Side-chain changes in a minibinder for bacterial pyrimidine/purine nucleoside phosphorylase

The target is bacterial pyrimidine/purine nucleoside phosphorylase.

Target sequence: MFKTNEYFDGKVKSIAFQTANGPATAGVMAAGDYEFGTSTIEYMTVTSGQMEVQLPGESVWNTYKPHETFIVGKNVKFKVKVQGDTSYICLYK

Starting binder sequence: GRAPGGPPRGESSPEDEKIFANLLKLQAAARASNPKEVRRFAREMLKAATPMEKIEIRNVARIVLRRLKERAEAEASGVSPPQQQQ

Predicted starting complex, target first:
């Protein structure tokens, strides 16, 4: 049975699963501004929509489109803005 | 916060830590507009990566290099470069 998770009053929902590269989630976020915390290194890949992302220690925001990936270190926070329903896959290292 | 059901803290392998250390150097090279060094650190990440991770790492490097190329083209045209976005 796949574990499901909800965040931000249901605005972000994800499903946890296992891959050959370890644990992962597939998720969807509604339009909004979010801050996520990490407990591991994370590889985030957009699958539909796009994300504006401010990585830890950076002042600039970068746009990530479908099939584009960013990597975030463990035990940090990063910010995400999306303008509409946006999906992703996250790998946990 | 989030990270549903992820691995416990401290499970990162030495290979994962090496990948991340080189990512930080890659990001610093990108801030310095140094695509040769971006490529160098991407190659170091790839040496430690599993086959599946190589796909994601090449994707990261491609995006960074595209942004540096766009910045250089904007400067060559006489337009002030935008902040480091997209």
């Amino acid at each position: 049975m796949f574990k499901t998770n909800e965040y931000f009053d249901g605005k972000v929902k994800s499903i946890a699963f296992q891959t050959a590269n370890g644990p992962a989630t597939a998720g969807v976020m509604a339009a909004g501004d979010y801050e996520f915390g990490t407990s591991t290194i994370e590889y985030m890949t957009v699958t539909s929509g796009q994300m504006e992302v401010q990585l830890p220690g950076e002042s600039v925001w970068n746009t990530y489109k479908p099939h584009e990936t960013f990597i975030v270190g463990k035990n940090v926070k990063f910010k995400v803005k999306v303008q509409g329903d946006t999906s992703y896959i996250c790998l946990y290292k | 916060g989030r990270a549903p059901g992820g691995p416990p803290r401290g499970e990162s392998s030495p290979e994962d830590e090496k990948i991340f250390a080189n990512l930080l150097k890659l990001q610093a090279a990108a801030r310095a507009s140094n695509p040769k060094e971006v490529r160098r650190f991407a190659r170091e990440m790839l040496k430690a990566a599993t086959p599946m991770e190589k796909i994601e790492i090449r994707n990261v490097a491609r995006i960074v290099l595209r942004r540096l190329k766009e910045r250089a083209e904007a400067e060559a045209s006489g337009v002030s470069p935008p902040q480091q976005q997209q």

All structures and binding outcomes here are predicted by computation, and none is measured in a laboratory.

1. Q: Could V60->L, in the binder's helix 3, give a tighter hold on the target? A: No, the predicted hold is far looser. V60 rests against target T69 and I71, whereas the leucine version has no reliable placement. Both side chains are hydrophobic, so shape may be the issue. The start remains the working design.

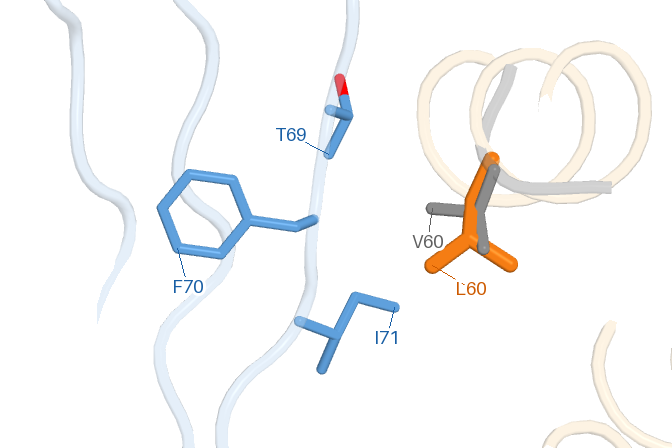
V60->L near target T69, F70 and I71, with the old side chain gray, the new one orange and target residues blue. Throughout, dashed lines are the polar contacts of just the one model drawn; the text goes by what most predictions agree on, which may be fewer bonds.

2. Q: What do N59->E and V60->Q, in helix 3, do to affinity? A: They sharply reduce predicted affinity and are dropped. N59 hydrogen-bonds to target T69 and the H67 backbone, but the variant finds no convincing fit. Glutamate may repel target E68, or polar glutamine may suit target I71 poorly.

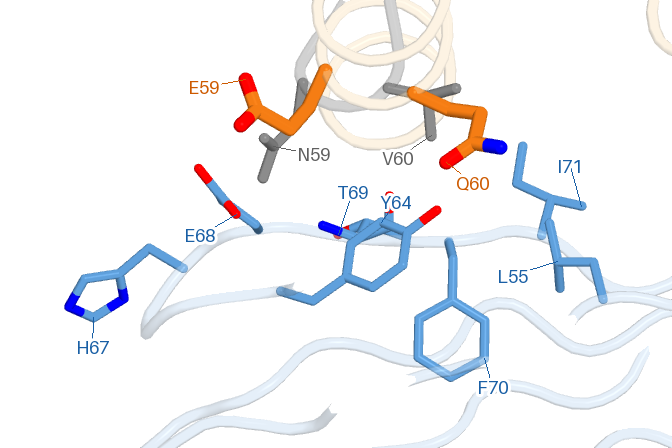
N59->E and V60->Q beside target H67, E68, T69 and I71.

3. Q: How is binding affected by S12->E, in the binder's opening loop, and L23->R, in helix 1? A: Very negatively, by prediction, so neither stays. S12 hydrogen-bonds to the backbone of target K93, and L23 lies against target I71. The variant's position is uncertain. Putting charge at a hydrophobic contact could be costly, though neither change is tested alone.

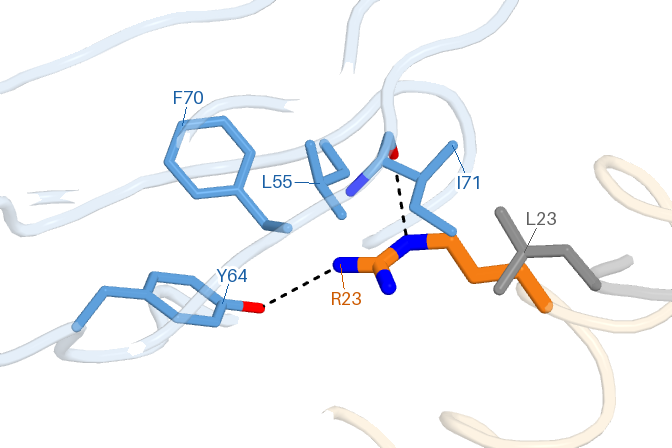
L23->R with target L55, Y64, F70 and I71.

4. Q: Would you expect R2->P, in the opening loop, and I63->R, in helix 3, to help the binder engage? A: Yes, they are predicted to help, and both enter the working design. Proline gives up a salt bridge to target E42 but nestles among target M29, F36, M44 and Y88. Where I63 only touches target E68, R63 pairs with its charge, leans on target Y64 and hydrogen-bonds to the T63 backbone. Either change could supply the gain.

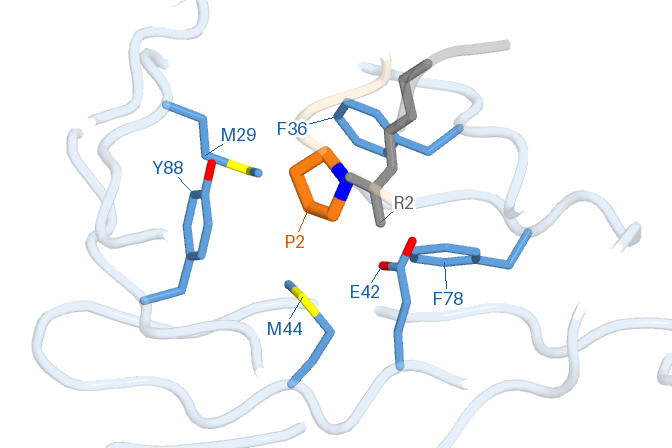
R2->P among target M29, F36, E42, M44 and Y88, with the old binder overlaid on the new pose.

5. Q: Quick check on R63->L: gain, loss, or wash? A: A predicted loss, so R63 stays. Leucine still touches target Y64 and E68 but cannot form the salt bridge or the hydrogen bond to the T63 backbone. Arginine's polar tip seems useful, even though binder R67 takes over that backbone bond.

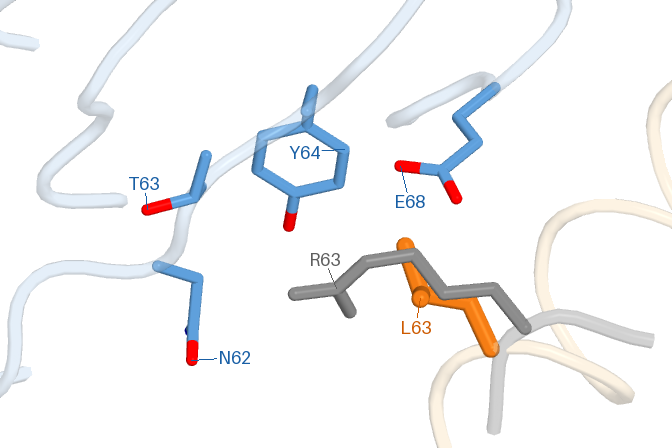
R63->L beside target T63, Y64 and E68.

6. Q: Could A3->L, in the opening loop, tighten the binder's hold? A: No, the modelled hold is much looser, and A3 stays. Alanine sits against target Y7, while the leucine variant lacks a dependable bound arrangement. The contacts do not reveal why.

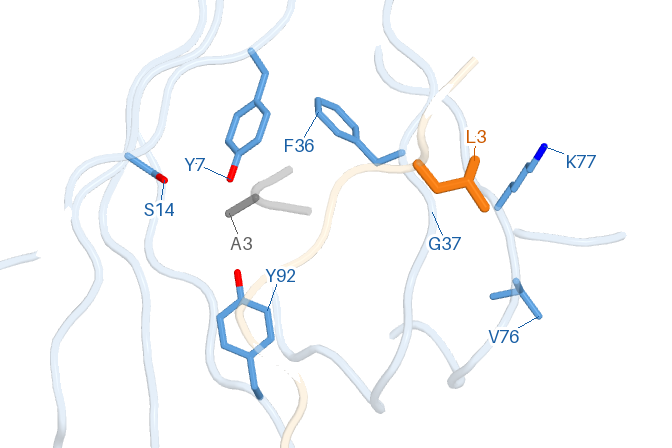
A3->L near target Y7, F36 and G37, overlaid on the earlier pose.

7. Q: A basic question, but what do A3->W and N59->Q do to affinity? A: They greatly reduce computed affinity, and both are discarded. No clear fit emerges. Tryptophan may crowd the contact with target Y7, or glutamine's extra carbon may misplace the amide that bonds to target H67 and T69.

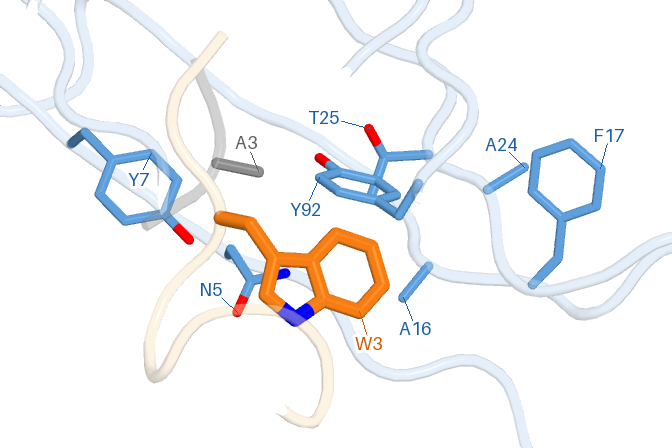
A3->W near target N5, Y7 and Y92, overlaid on the earlier pose.

8. Q: How is binding affected by F20->I, in helix 1? A: Positively, in the prediction, and I20 joins the working design. Phenylalanine covers target I41, I71, V72 and G73, while isoleucine meets only I41 and G73. The binder shifts, its D16 and R31 forming salt bridges to target K93 and E58 as its E17 loses one to target K74. The smaller side chain may allow better overall seating.

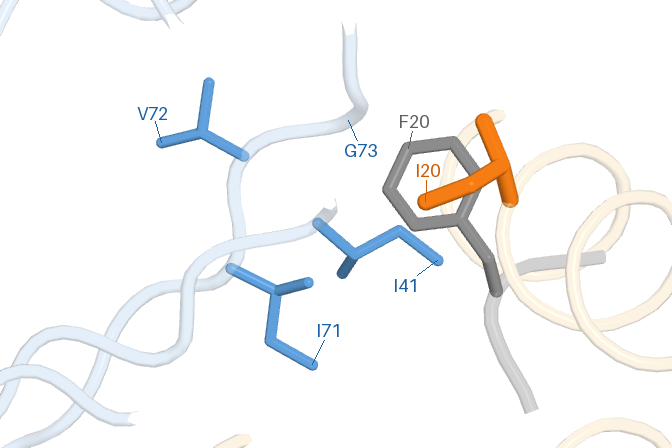
F20->I beside target I41, I71, V72 and G73.

9. Q: Would you expect A3->R, with E53->T in helix 3, to help engagement? A: No, they are predicted to hinder it badly, and neither is kept. A3 only grazes target Y7, but E53 hydrogen-bonds to target Y43 and forms a salt bridge with target K93. The variant cannot be placed reliably. Short, neutral threonine forfeits the charge pairing, although arginine may share the blame.

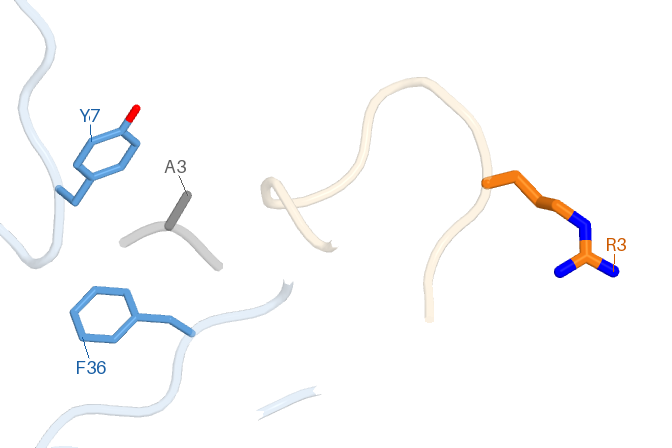
A3->R near target Y7 and F36, overlaid on the earlier pose.

10. Q: R9->P, in the opening loop, with R63->I: gain, loss, or wash? A: A computed loss, leaving the working design as it is. Proline keeps contact with target S39 but not T40. Isoleucine touches target E68 without arginine's salt bridge and loses target T63 and Y64. This echoes design 5, though proline may contribute too.

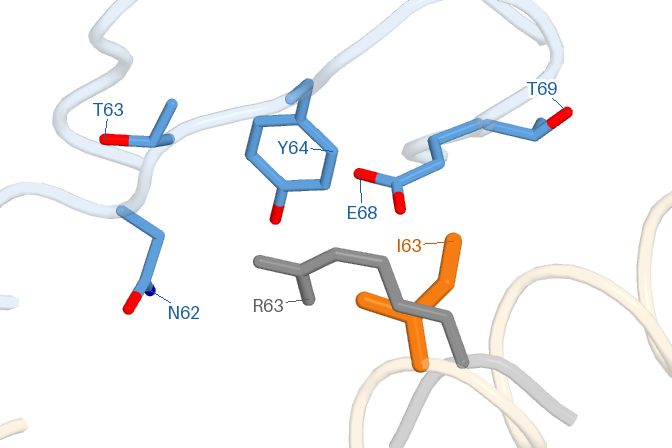
R63->I beside target T63, Y64 and E68.

11. Q: Could the loop changes G5->N and P8->K give a tighter hold? A: No, a far looser hold is predicted, and both are dropped. Neither original residue contacts the target steadily, and of the replacements only asparagine brushes target S39. Elsewhere, binder E53 loses its hydrogen bond to target Y43, and binder E56 leaves target L91. Glycine and proline strongly influence backbone shape, so the damage may be indirect.

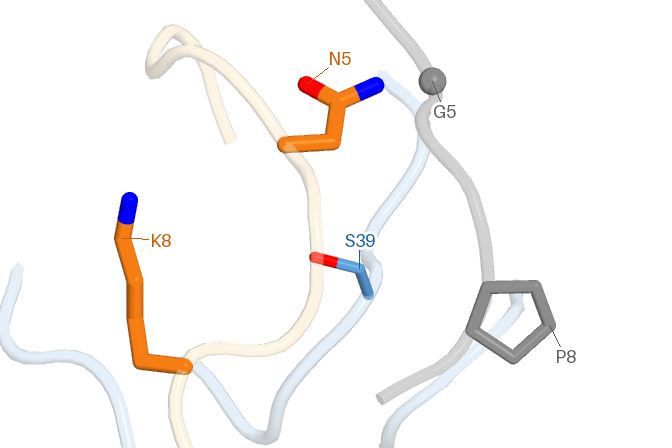
G5->N and P8->K with target S39, the old binder overlaid on the new pose.

12. Q: What do R9->P and the helix 3 change M52->E do to affinity? A: They reduce predicted affinity steeply, so neither stays. R9 lies along target S39 and T40, and M52 against target N21 and L91. The variant has no trustworthy placement, perhaps because a charged carboxylate replaces methionine beside a hydrophobic leucine. Proline's share is unknown.

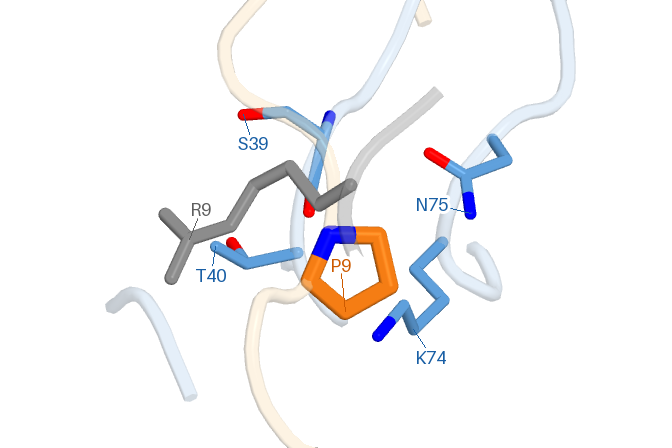
R9->P near target S39 and T40, overlaid on the earlier pose.

13. Q: How is binding affected by P2->Q and I20->N? A: Positively, as modelled, and both carry forward. Position 2 moves from target F36 to F8. N20 retains contact with target I41 and adds K74, using its amide to hydrogen-bond to that backbone. The binder shifts, bringing its P7 onto target P23 and Y92 while losing the salt bridges gained in design 8. Neither change can claim the credit alone.

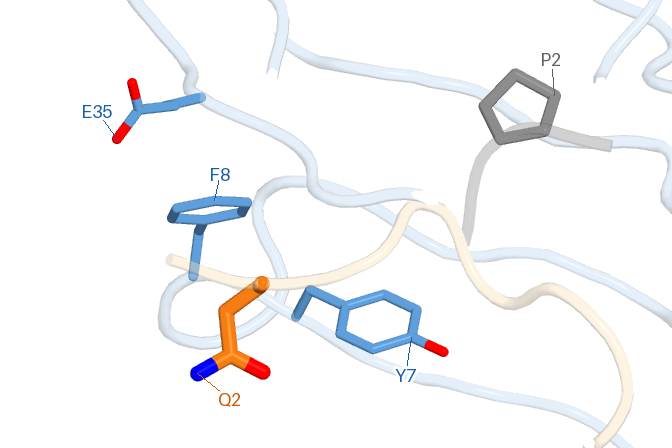
P2->Q near target Y7, F8 and E35, with the old binder overlaid on the new pose.

14. Q: Would you expect A3->I, with Q85->L in the binder's tail, to help engagement? A: No, predicted engagement seems about the same, and neither is adopted. Isoleucine, like alanine, only skims the target around Y7 and G37. Position 85 makes no lasting contact either way, so the added hydrophobic surface apparently goes unused.

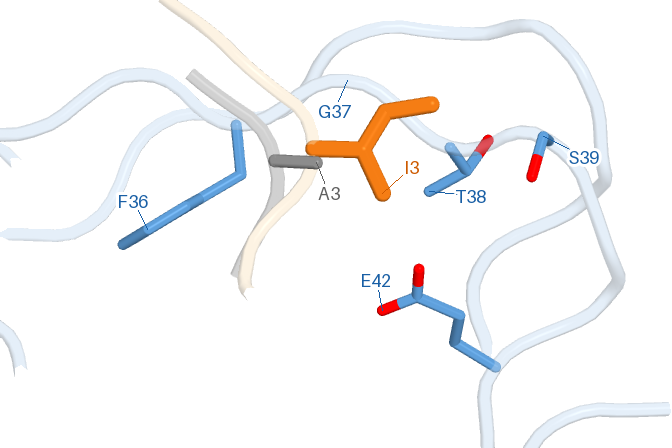
A3->I near target F36, G37 and E42.

15. Q: Quick check on G1->S and Q83->A, at the binder's two ends: gain, loss, or wash? A: A predicted wash, so the working design stands. Serine gains a faint touch on target T38, and alanine loses one on target W61. Such marginal contacts probably matter little.

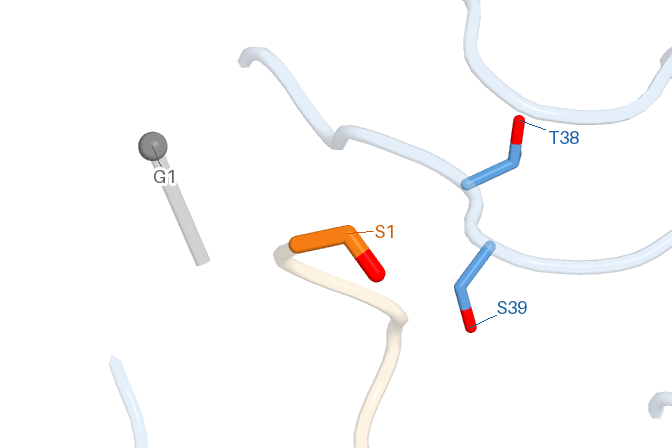
G1->S near target T38 and S39, with the old binder overlaid on the new pose.

16. Q: Could R63->T give the binder a tighter hold? A: No, the computed hold is looser, and R63 remains. Here arginine rests on target Y64, whereas threonine makes no steady contact, probably for lack of reach. Binder R67 also loses its hydrogen bond to target N62.

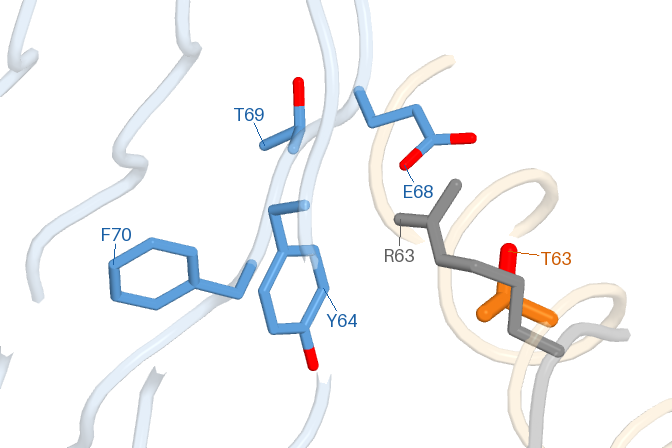
R63->T near target Y64 and E68.

17. Q: What do A3->W and E53->W do to affinity? A: They reduce expected affinity severely and are set aside. A3 contacts the target only lightly, while E53 hydrogen-bonds to target Y43 and lies against target K93. The variant settles into no credible arrangement. Either bulky ring could be responsible, as could losing the carboxylate.

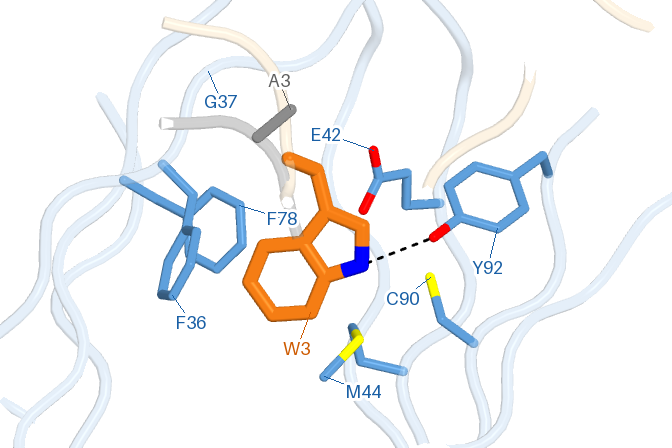
A3->W among target F36, G37, E42 and M44.

18. Q: How is binding affected by E56->L and V60->Y, a turn apart in helix 3? A: Positively, by prediction, and both are kept. Leucine gives up a hydrogen bond to target T69 but still lies against Y43 and T69. Where V60 meets only target I71, tyrosine spreads over T69, F70 and I71. Binder I57 also reaches target I71, and binder N59 gains hydrogen bonds to the backbone of target H67 and T69. Together the changes may seat the helix better along this strand, though their separate effects are unknown.

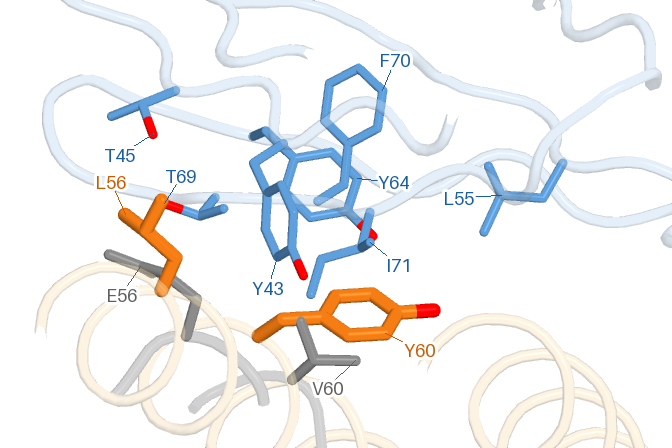
E56->L and V60->Y against target Y43, T69, F70 and I71.

Design 18 is the best overall, with predicted binding far better than the start. Its net changes are R2->Q, F20->N, E56->L, V60->Y and I63->R.

Final binder sequence: GQAPGGPPRGESSPEDEKINANLLKLQAAARASNPKEVRRFAREMLKAATPMEKILIRNYARRVLRRLKERAEAEASGVSPPQQQQ

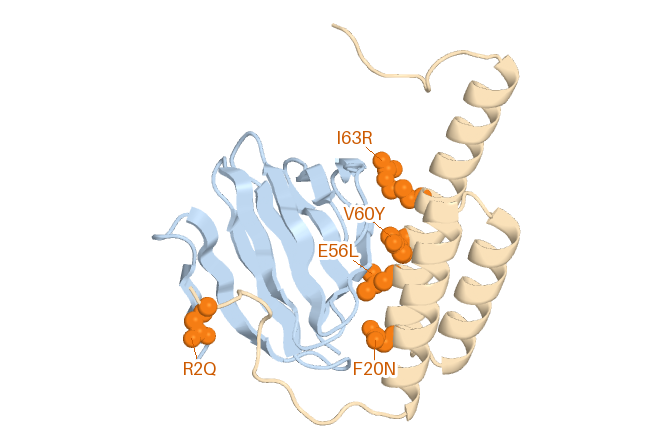
The final complex, with the target pale blue, the binder pale orange and side chains that differ from the start as orange spheres.

The predictions favor a binder whose helix 3 covers target Y43 and T69 to I71 with hydrophobic and aromatic side chains, flanked by polar ones. Binder L56, I57 and Y60 form the center. Greater size alone is insufficient at position 60, since leucine fares very poorly and tyrosine succeeds in the company of L56. The best-supported single choice is long, positively charged R63, beside target Y64 and E68. Binder M52, acidic E53 and the amide of N59 also look worth keeping, though they are only replaced in paired changes. Binder R67 adds hydrogen bonds to target N62, T63 and Y64.

In helix 1, the predictions favor hydrophobic L23 against target I71 and V72, and something smaller than phenylalanine at position 20, where asparagine can bond to the backbone of target K74. In the opening loop, binder P4 and P7 rest on target F36 and Y92 respectively.

The predictions discourage shortening binder R63 or putting leucine at position 3. With less certainty, because the changes come in pairs, they also discourage charge at binder positions 23, 52 and 59, tryptophan or arginine at position 3, and replacing G5 and P8 together.